Researcher: The target is the Hpt domain-containing protein from Mollicutes bacterium.

Target sequence: MRNVNFLSSKGIDVEKGLELLGDMEMYEEILSDFLDQSSERLDNLSKFKETNDLANYSILVHAIKGDSKYLGFDKLAELAFQHEIESKNNNLEFINDNYNELLKEFKRIIGVIQLYLDQ

Starting nanobody, numbered sequentially like the target: EVQLVESGGGVVQPGGSLRLSCVASRIDLSDKIIAWYRQTPGNQRDWLATILGRGRTVYADSVKGRFTVSRDNAKNTVYLQMNSLRPEDTALYYCRDNETGYWGQGTLVTVSS

Modelled complex:
């Protein structure tokens, strides 16, 4: 049986996720689905940032924001929301200046989920 | 008032298939988290499958490979396709809008030889 308190100790709002999803098995399957998509999302995030493809960048951070909201990744959701708004406004300066913070939080969450699901 | 209505239940032999429907009134299901559950008498409901707002699907281990959830936005309907049915799949099946917490009335599936 996995230690759910581990997620909370790492800043994941599991209680919020369970209120929305209603079932721990469902929550864990959606965590696993998030993790399975993470490698492709990381690659695409880098690609769209490097090529200044803000249209596809905004679609990707919108998806990250949505997943983060119902899984309780509050910081990642907030960062993804800011990047969504700014990319829709073609604000390359914001994206370039704040990309590393977004990437760092995304990778942190991936690592936490991986450790959790490996239990 | 929001209503979810399940249909498509019935009696089927082991190995058979059924397709359940979940139709909503007064709410657009196209970007909602809709989950299927089942319940046998005297037990808590078991989660089976969920379709997320962007169309991704997740399944409980007990039904992976046999059940498929899908959405038809034009008909405001979520489906549960159940294949390779077994007697232990006999239950009352519910859909749920996880954002509002509303449940349907359920549709009965009986799998017996």
């Amino acid at each position: 049986m996995r230690n759910v308190n581990f997620l909370s100790s790492k800043g994941i709002d599991v209680e919020k996720g369970l209120e929305l999803l209603g079932d721990m098995e469902m929550y864990e399957e959606i965590l696993s689905d998030f993790l399975d998509q993470s490698s492709e999302r990381l690659d695409n995030l880098s690609k769209f940032k490097e090529t200044n493809d803000l249209a596809n960048y905004s679609i990707l951070v919108h998806a990250i924001k949505g997943d983060s909201k119902y899984l309780g990744f509050d910081k990642l959701a907030e960062l993804a929301f800011q990047h969504e708004i700014e990319s829709k406004n073609n604000n390359l300066e914001f994206i370039n200046d704040n990309y590393n913070e977004l990437l760092k939080e995304f990778k942190r969450i991936i690592g936490v989920i991986q450790l959790y699901l490996d239990q | 008032e929001v209503q979810l209505v399940e249909s498509g239940g019935g009696v089927v032999q082991p190995g058979g298939s059924l397709r359940l429907s979940c139709v909503a009134s007064r709410i657009d299901l196209s970007d909602k988290i809709i989950a299927w559950y089942r319940q046998t008498p005297g037990n808590q409901r078991d989660w089976l499958a969920t379709i997320l707002g962007r169309g991704r699907t997740v399944y409980a281990d007990s039904v992976k490979g046999r059940f498929t959830v899908s959405r038809d936005n034009a008909k405001n309907t979520v489906y549960l396709q159940m294949n390779s049915l077994r007697p232990e799949d006999t239950a009352l099946y519910y859909c749920r809008d996880n954002e509002t917490g509303y449940w349907g009335q359920g549709t009965l599936v009986t799998v017996s030889s």

Modeller: Every structure and outcome here is a computed prediction, not a laboratory measurement.

Researcher: The binder's G101, in CDR3, has no stable contact with the target. If we introduce G101K, should we expect improvement?

Modeller: Yes, improvement is expected, and this variant becomes the reference. K101 hydrogen-bonds to the backbone of target E19, probably helped by a reach that glycine lacks. The binder's R56 also gains packing against target D33.

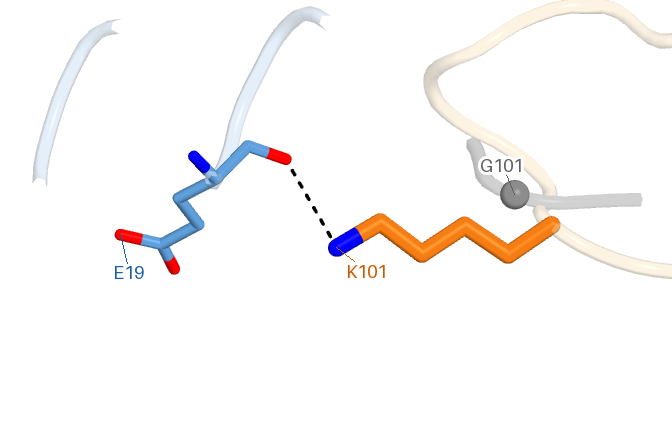
G101K beside target E19, with the old residue in gray, the new in orange and the target in blue. Throughout, dashed lines are the polar contacts of just the one model drawn; the description keeps to bonds found in a majority of the models.

Researcher: Binder I33 in CDR1 rests on target Y70. In CDR2, T50 touches target M26, while R56 forms salt bridges with target D33 and D67. Would I33H, T50M and R56L together strengthen the grip?

Modeller: No, the predicted grip is far weaker, so the reference stays. No reliable binding arrangement emerges. Losing the salt bridges is a plausible cause, though this variant cannot separate the changes.

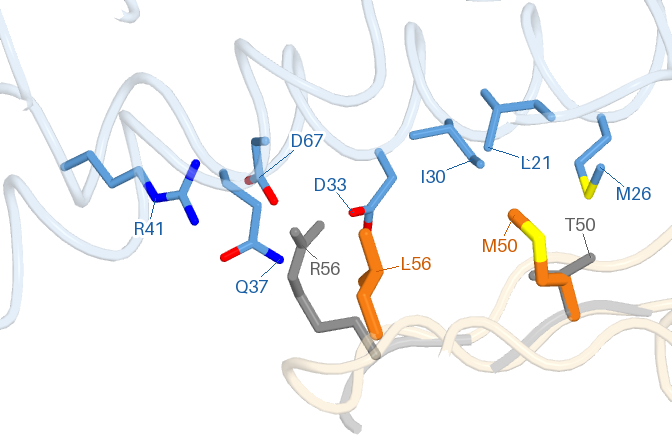
R56L and T50M overlaid on the reference pose, near target M26, D33 and D67.

Researcher: In CDR2, T50 meets target M26, V58 lies against target E29, I30 and D33, and Y59 grazes target E29. With T50S, V58W and Y59G, which way would binding move?

Modeller: Sharply downward, the prediction says. The binder sits differently: S50 hydrogen-bonds to the backbone of target L20, W58 lies on target M26, and G59 makes no lasting contact. Tryptophan may be too bulky for valine's place, but its effect is not isolated.

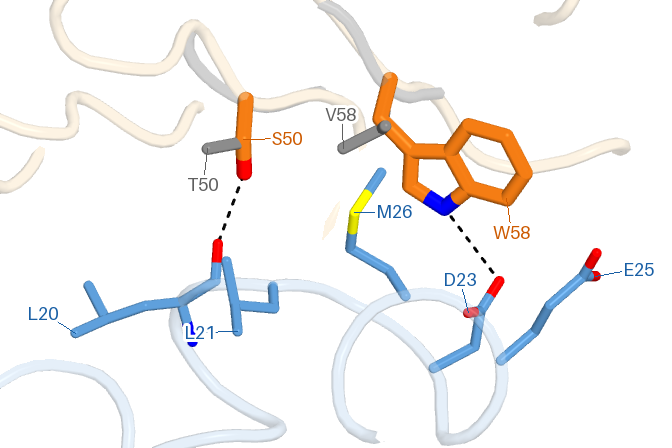
V58W and T50S near target L20 and M26, with the old binder overlaid on the new pose.

Researcher: Besides its salt bridges, binder R56 packs against target D33 and Q37 and lies near the similarly charged target R41. Would R56L alone be a gain or a loss?

Modeller: A large predicted loss, with no dependable placement of the binder. Leucine cannot pair with target D33 and D67, and that pairing apparently outweighs any repulsion from target R41.

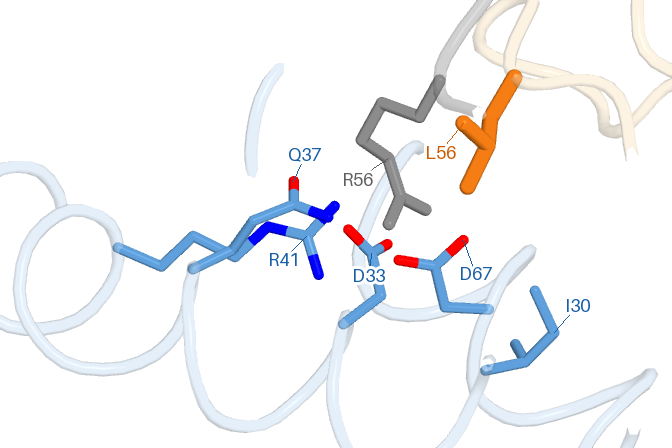
R56L with target D33, Q37, R41 and D67.

Researcher: N98 in CDR3 hydrogen-bonds to the backbone of target L21. Does N98T make the binder less effective?

Modeller: Yes, it is predicted to be far less effective, and its position becomes uncertain. The shorter, branched threonine may miss that bond without supplying useful packing.

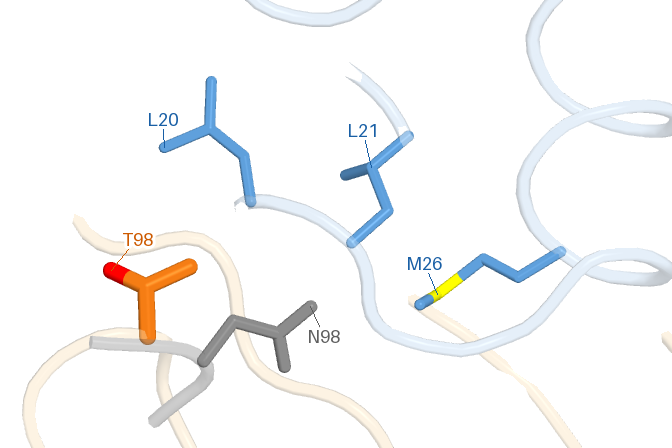
N98T superimposed on the reference pose, beside target L20, L21 and M26.

Researcher: How would N98D, at that same contact with target L21, alter the interaction?

Modeller: It is expected to weaken it greatly, leaving no trustworthy pose. Aspartate keeps asparagine's shape but cannot donate a side-chain hydrogen bond, and its charge probably suits these nonpolar neighbours poorly.

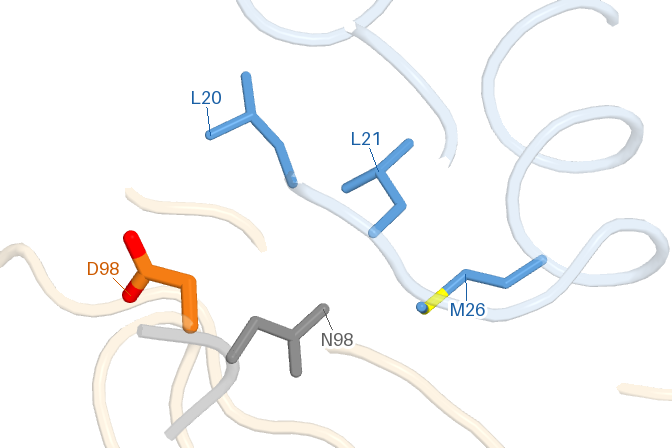
N98D placed on the reference pose, beside target L20, L21 and M26.

Researcher: Binder I33, T50 and N98 contact target Y70, M26 and L21, respectively. Should we expect improvement from I33L, T50M and N98F?

Modeller: No, expect a steep decline. The binder finds no convincing placement. The larger side chains at 50 and 98 might crowd the interface, but neither can be singled out.

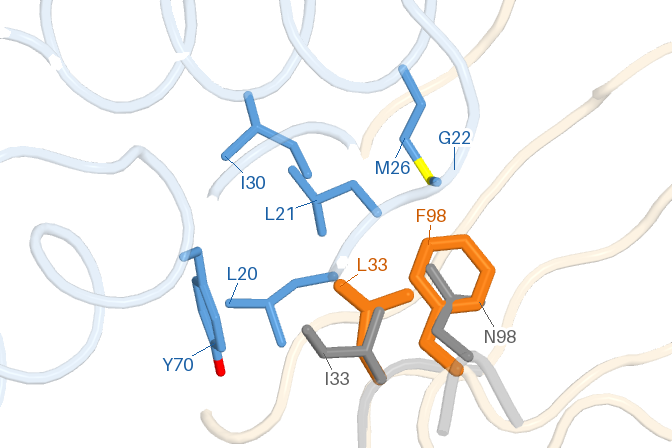
N98F and I33L overlaid on the reference pose, near target L21, M26 and Y70.

Researcher: L52 in CDR2 touches target I30, as does V58, while N98 bonds to target L21. Would L52Y, V58K and N98F tighten the grip?

Modeller: No, the modelled grip is much weaker, with no clear pose to inspect. All three side chains grow, so crowding is again possible.

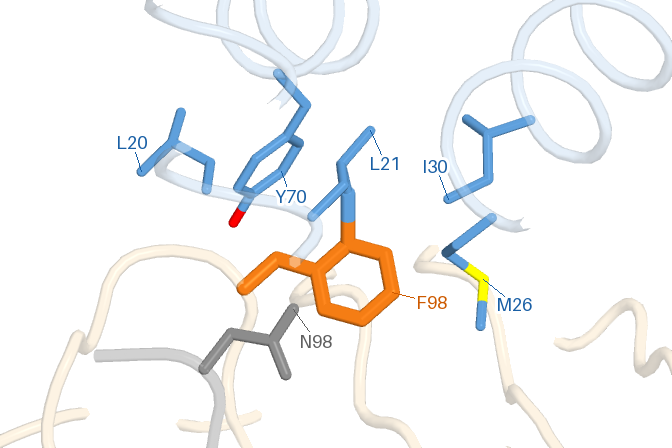
N98F with target L20, L21, M26, I30 and Y70.

Researcher: Suppose the reference acquires I33E, replacing the isoleucine against target Y70. Which direction would binding move?

Modeller: Far downward, most likely, and the predicted complex is unreliable. A charged carboxylate is probably a poor substitute for nonpolar packing against that ring.

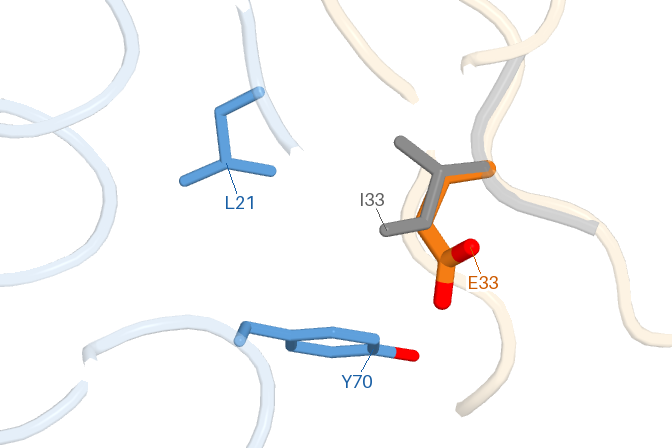
I33E superimposed on the reference pose, near target L21 and Y70.

Researcher: A35 in CDR1 only brushes target M26. Would A35F be a gain or a loss?

Modeller: A heavy predicted loss, without a credible bound arrangement. Alanine's light contact need not mean spare room, and a phenyl ring may simply not fit.

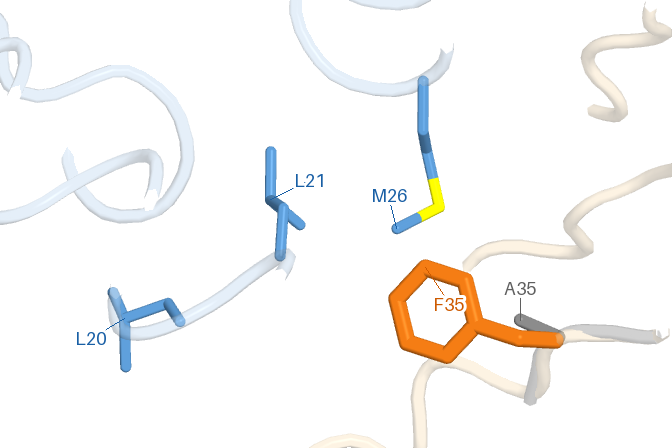
A35F placed on the reference pose, near target L20, L21 and M26.

Researcher: R54 in CDR2 pairs with target D67 and sits near target R41. Binder T50 meets target M26, and V58 covers target E29, I30 and D33. Do T50M, R54L and V58Y make the binder less effective?

Modeller: Yes, predicted binding is weaker, so the reference still carries only G101K. M50 packs against target L21 and I30, and L54 against target A63. Y58 keeps valine's partners, adding target M26 and a hydrogen bond to target D33.

However, the pose shifts. Binder Y37 bonds to the backbone of target L20, and framework W47 trades target D23, E25 and E29 for L21. Those losses and the missing salt bridge may outweigh the new contacts.

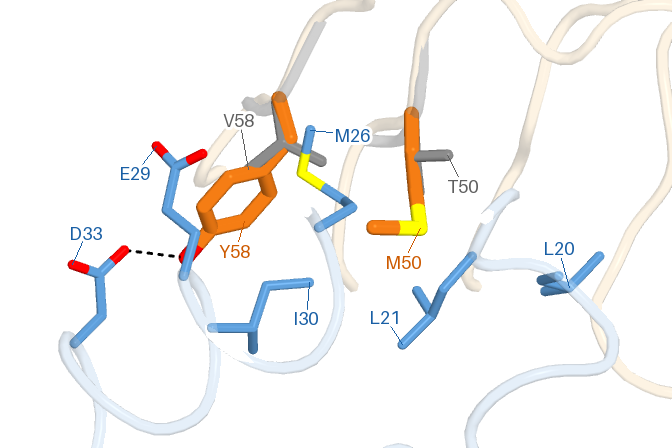
V58Y and T50M near target L21, M26, I30 and D33, with the old binder overlaid on the new pose.

Researcher: Binder I33 rests on target Y70, N98 bonds to target L21, and T100 in CDR3 has no stable partner. How would I33L, N98L and T100K alter the interaction?

Modeller: They are predicted to strengthen it greatly, and this variant becomes the reference. L33 stays on target Y70, L98 exchanges the backbone bond for packing against target M26, and K100 makes no lasting contact. Nonpolar packing at 98 is a plausible explanation, but the credit belongs to the set.

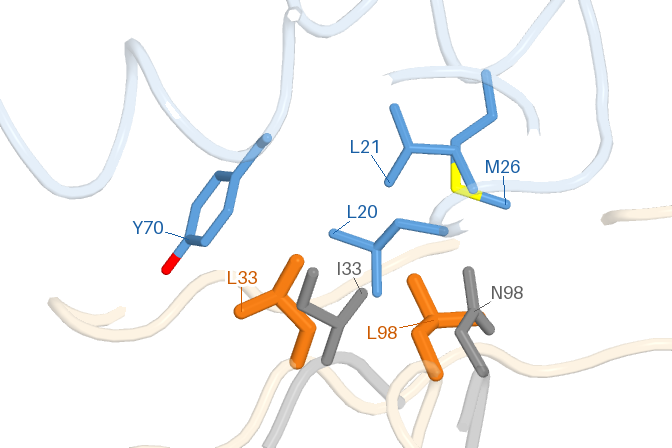
N98L and I33L with target L20, L21, M26 and Y70.

Researcher: R96 in CDR3 has no consistent target contact. Should we expect R96L to improve the binder?

Modeller: No, expect no meaningful difference, and the change is not kept. L96 does not engage the target either, which may explain it, although binder E99 now touches target L20.

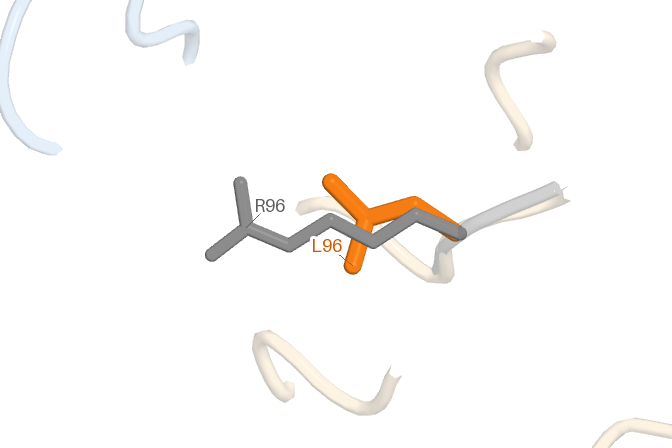
R96L on the binder, with no target residue near enough to draw.

Researcher: Binder L33 lies on target Y70, A35 grazes target M26, and R54 now rests on target A63, near target R41. Would L33Y, A35S and R54Y strengthen the grip?

Modeller: No, predicted binding stays about level, and the reference stands. Y33 packs against target I30 and Y70 and hydrogen-bonds to target D67. S35 still grazes target M26, and Y54 rests on target A63. Binder L52 gains target D33, and E99 packs and bonds with target Y70, but T50 and L98 both lose target M26. The gains and losses may cancel.

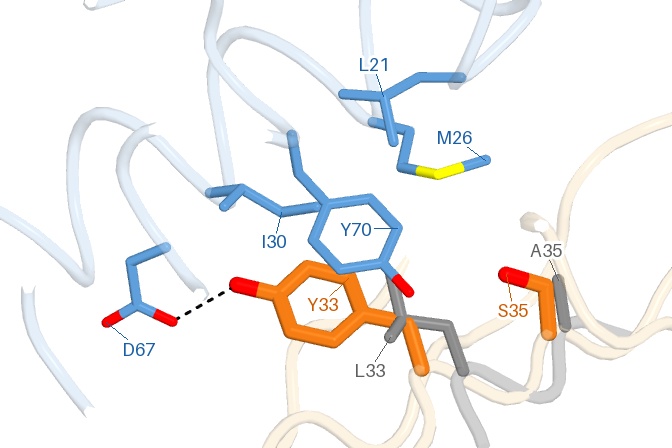
L33Y and A35S with target M26, I30, D67 and Y70.

Researcher: Binder L52 sits against target I30. If the reference acquires L52V, which way would binding move?

Modeller: Steeply downward, by prediction. V52 still touches target I30, binder R54 loses target A63, and binder E99 gains packing and a hydrogen bond with target Y70. These contacts do not explain so large a drop, though leucine's extra reach may matter.

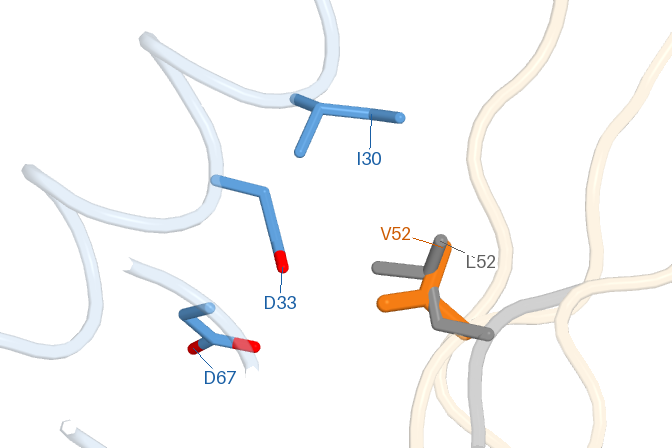
L52V with target I30, D33 and D67.

Researcher: Binder T50 leans on target M26. Would T50D be a gain or a loss?

Modeller: A large computed loss, with no well-defined pose. Burying a negative charge against methionine is probably costly.

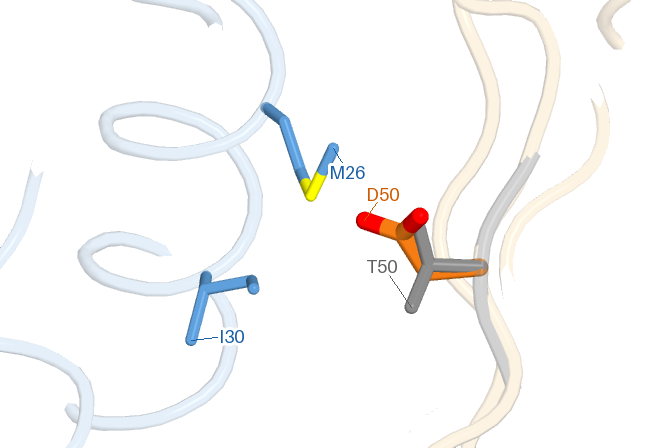
T50D overlaid on the reference pose, beside target M26 and I30.

Researcher: Binder L98 also contacts target M26. Does L98M make the binder less effective?

Modeller: Yes, far less effective in the prediction. M98 packs against target L21 instead. Both side chains are nonpolar, so leucine's shape seems to matter here.

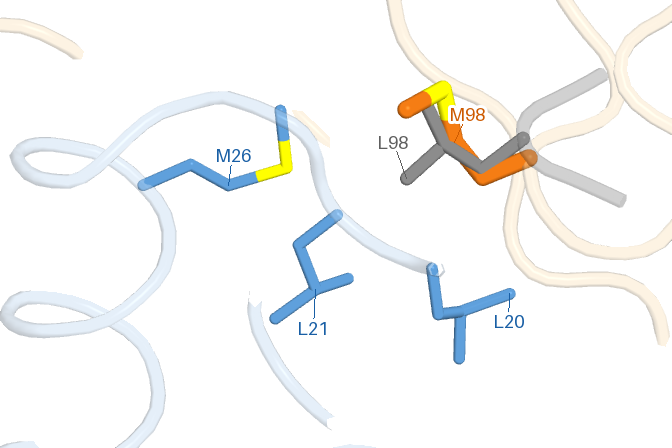
L98M with target L20, L21 and M26.

Researcher: Binder R54 touches target A63 and lies close to the positive target R41. How would R54D alter the interaction?

Modeller: It is expected to strengthen it, and the change joins the reference. D54 has no stable contact, so relief of charge repulsion is a likely contributor. Elsewhere in the binder, L33 gains target L20, L52 gains target Y70, and the G53 backbone hydrogen-bonds to that tyrosine. R56 loses its packing against target D33 but keeps the salt bridge.

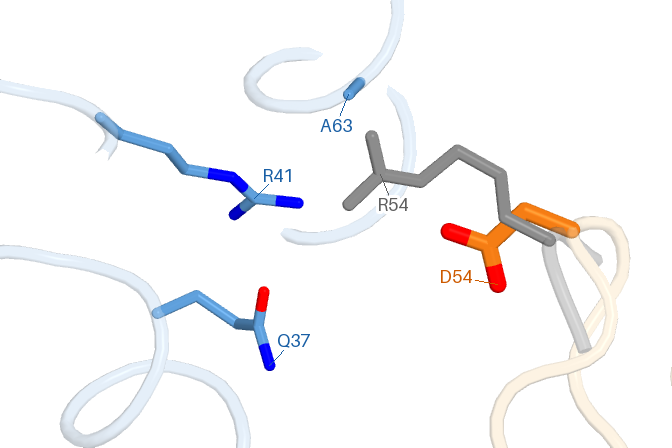
R54D with target Q37, R41 and A63.

Researcher: Which design is best overall?

Modeller: The one carrying I33L, R54D, N98L, T100K and G101K. It is predicted to bind far better than the start, with a confidently modelled interface.

Its sequence: EVQLVESGGGVVQPGGSLRLSCVASRIDLSDKLIAWYRQTPGNQRDWLATILGDGRTVYADSVKGRFTVSRDNAKNTVYLQMNSLRPEDTALYYCRDLEKKYWGQGTLVTVSS

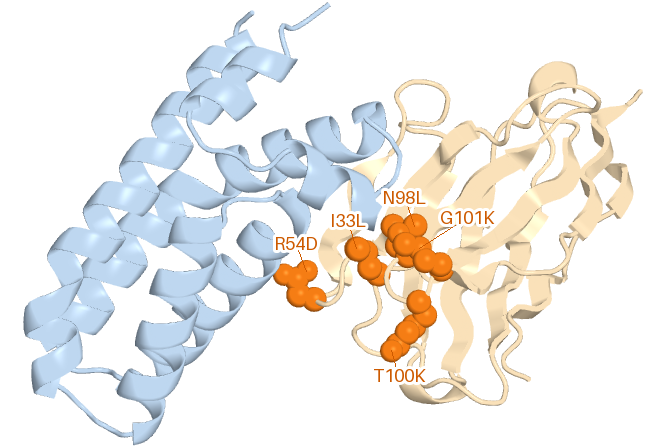
The whole final complex, with the target pale blue, the binder pale orange and side chains that differ from the start as orange spheres.

Researcher: What does this target want from a binder?

Modeller: The predictions favor moderately sized, uncharged side chains against target L20, M26, I30 and Y70. On the binder, that means leucines at 33, 52 and 98, with T50 and V58, flanked by framework W47.

Around that patch, they favor positive residues with suitable partners: R56 for target D33 and D67, framework K64 for target E29, and K101 for the backbone of target E19 and L20. At binder position 54, near target R41, aspartate fares better than arginine.

They disfavor acidic residues at binder positions 33, 50 and 98, a bulky ring at 35, and leucine in place of R56. Even the conservative L52V and L98M sharply weaken predicted binding, so the nonpolar side chains appear to need a matching shape as well.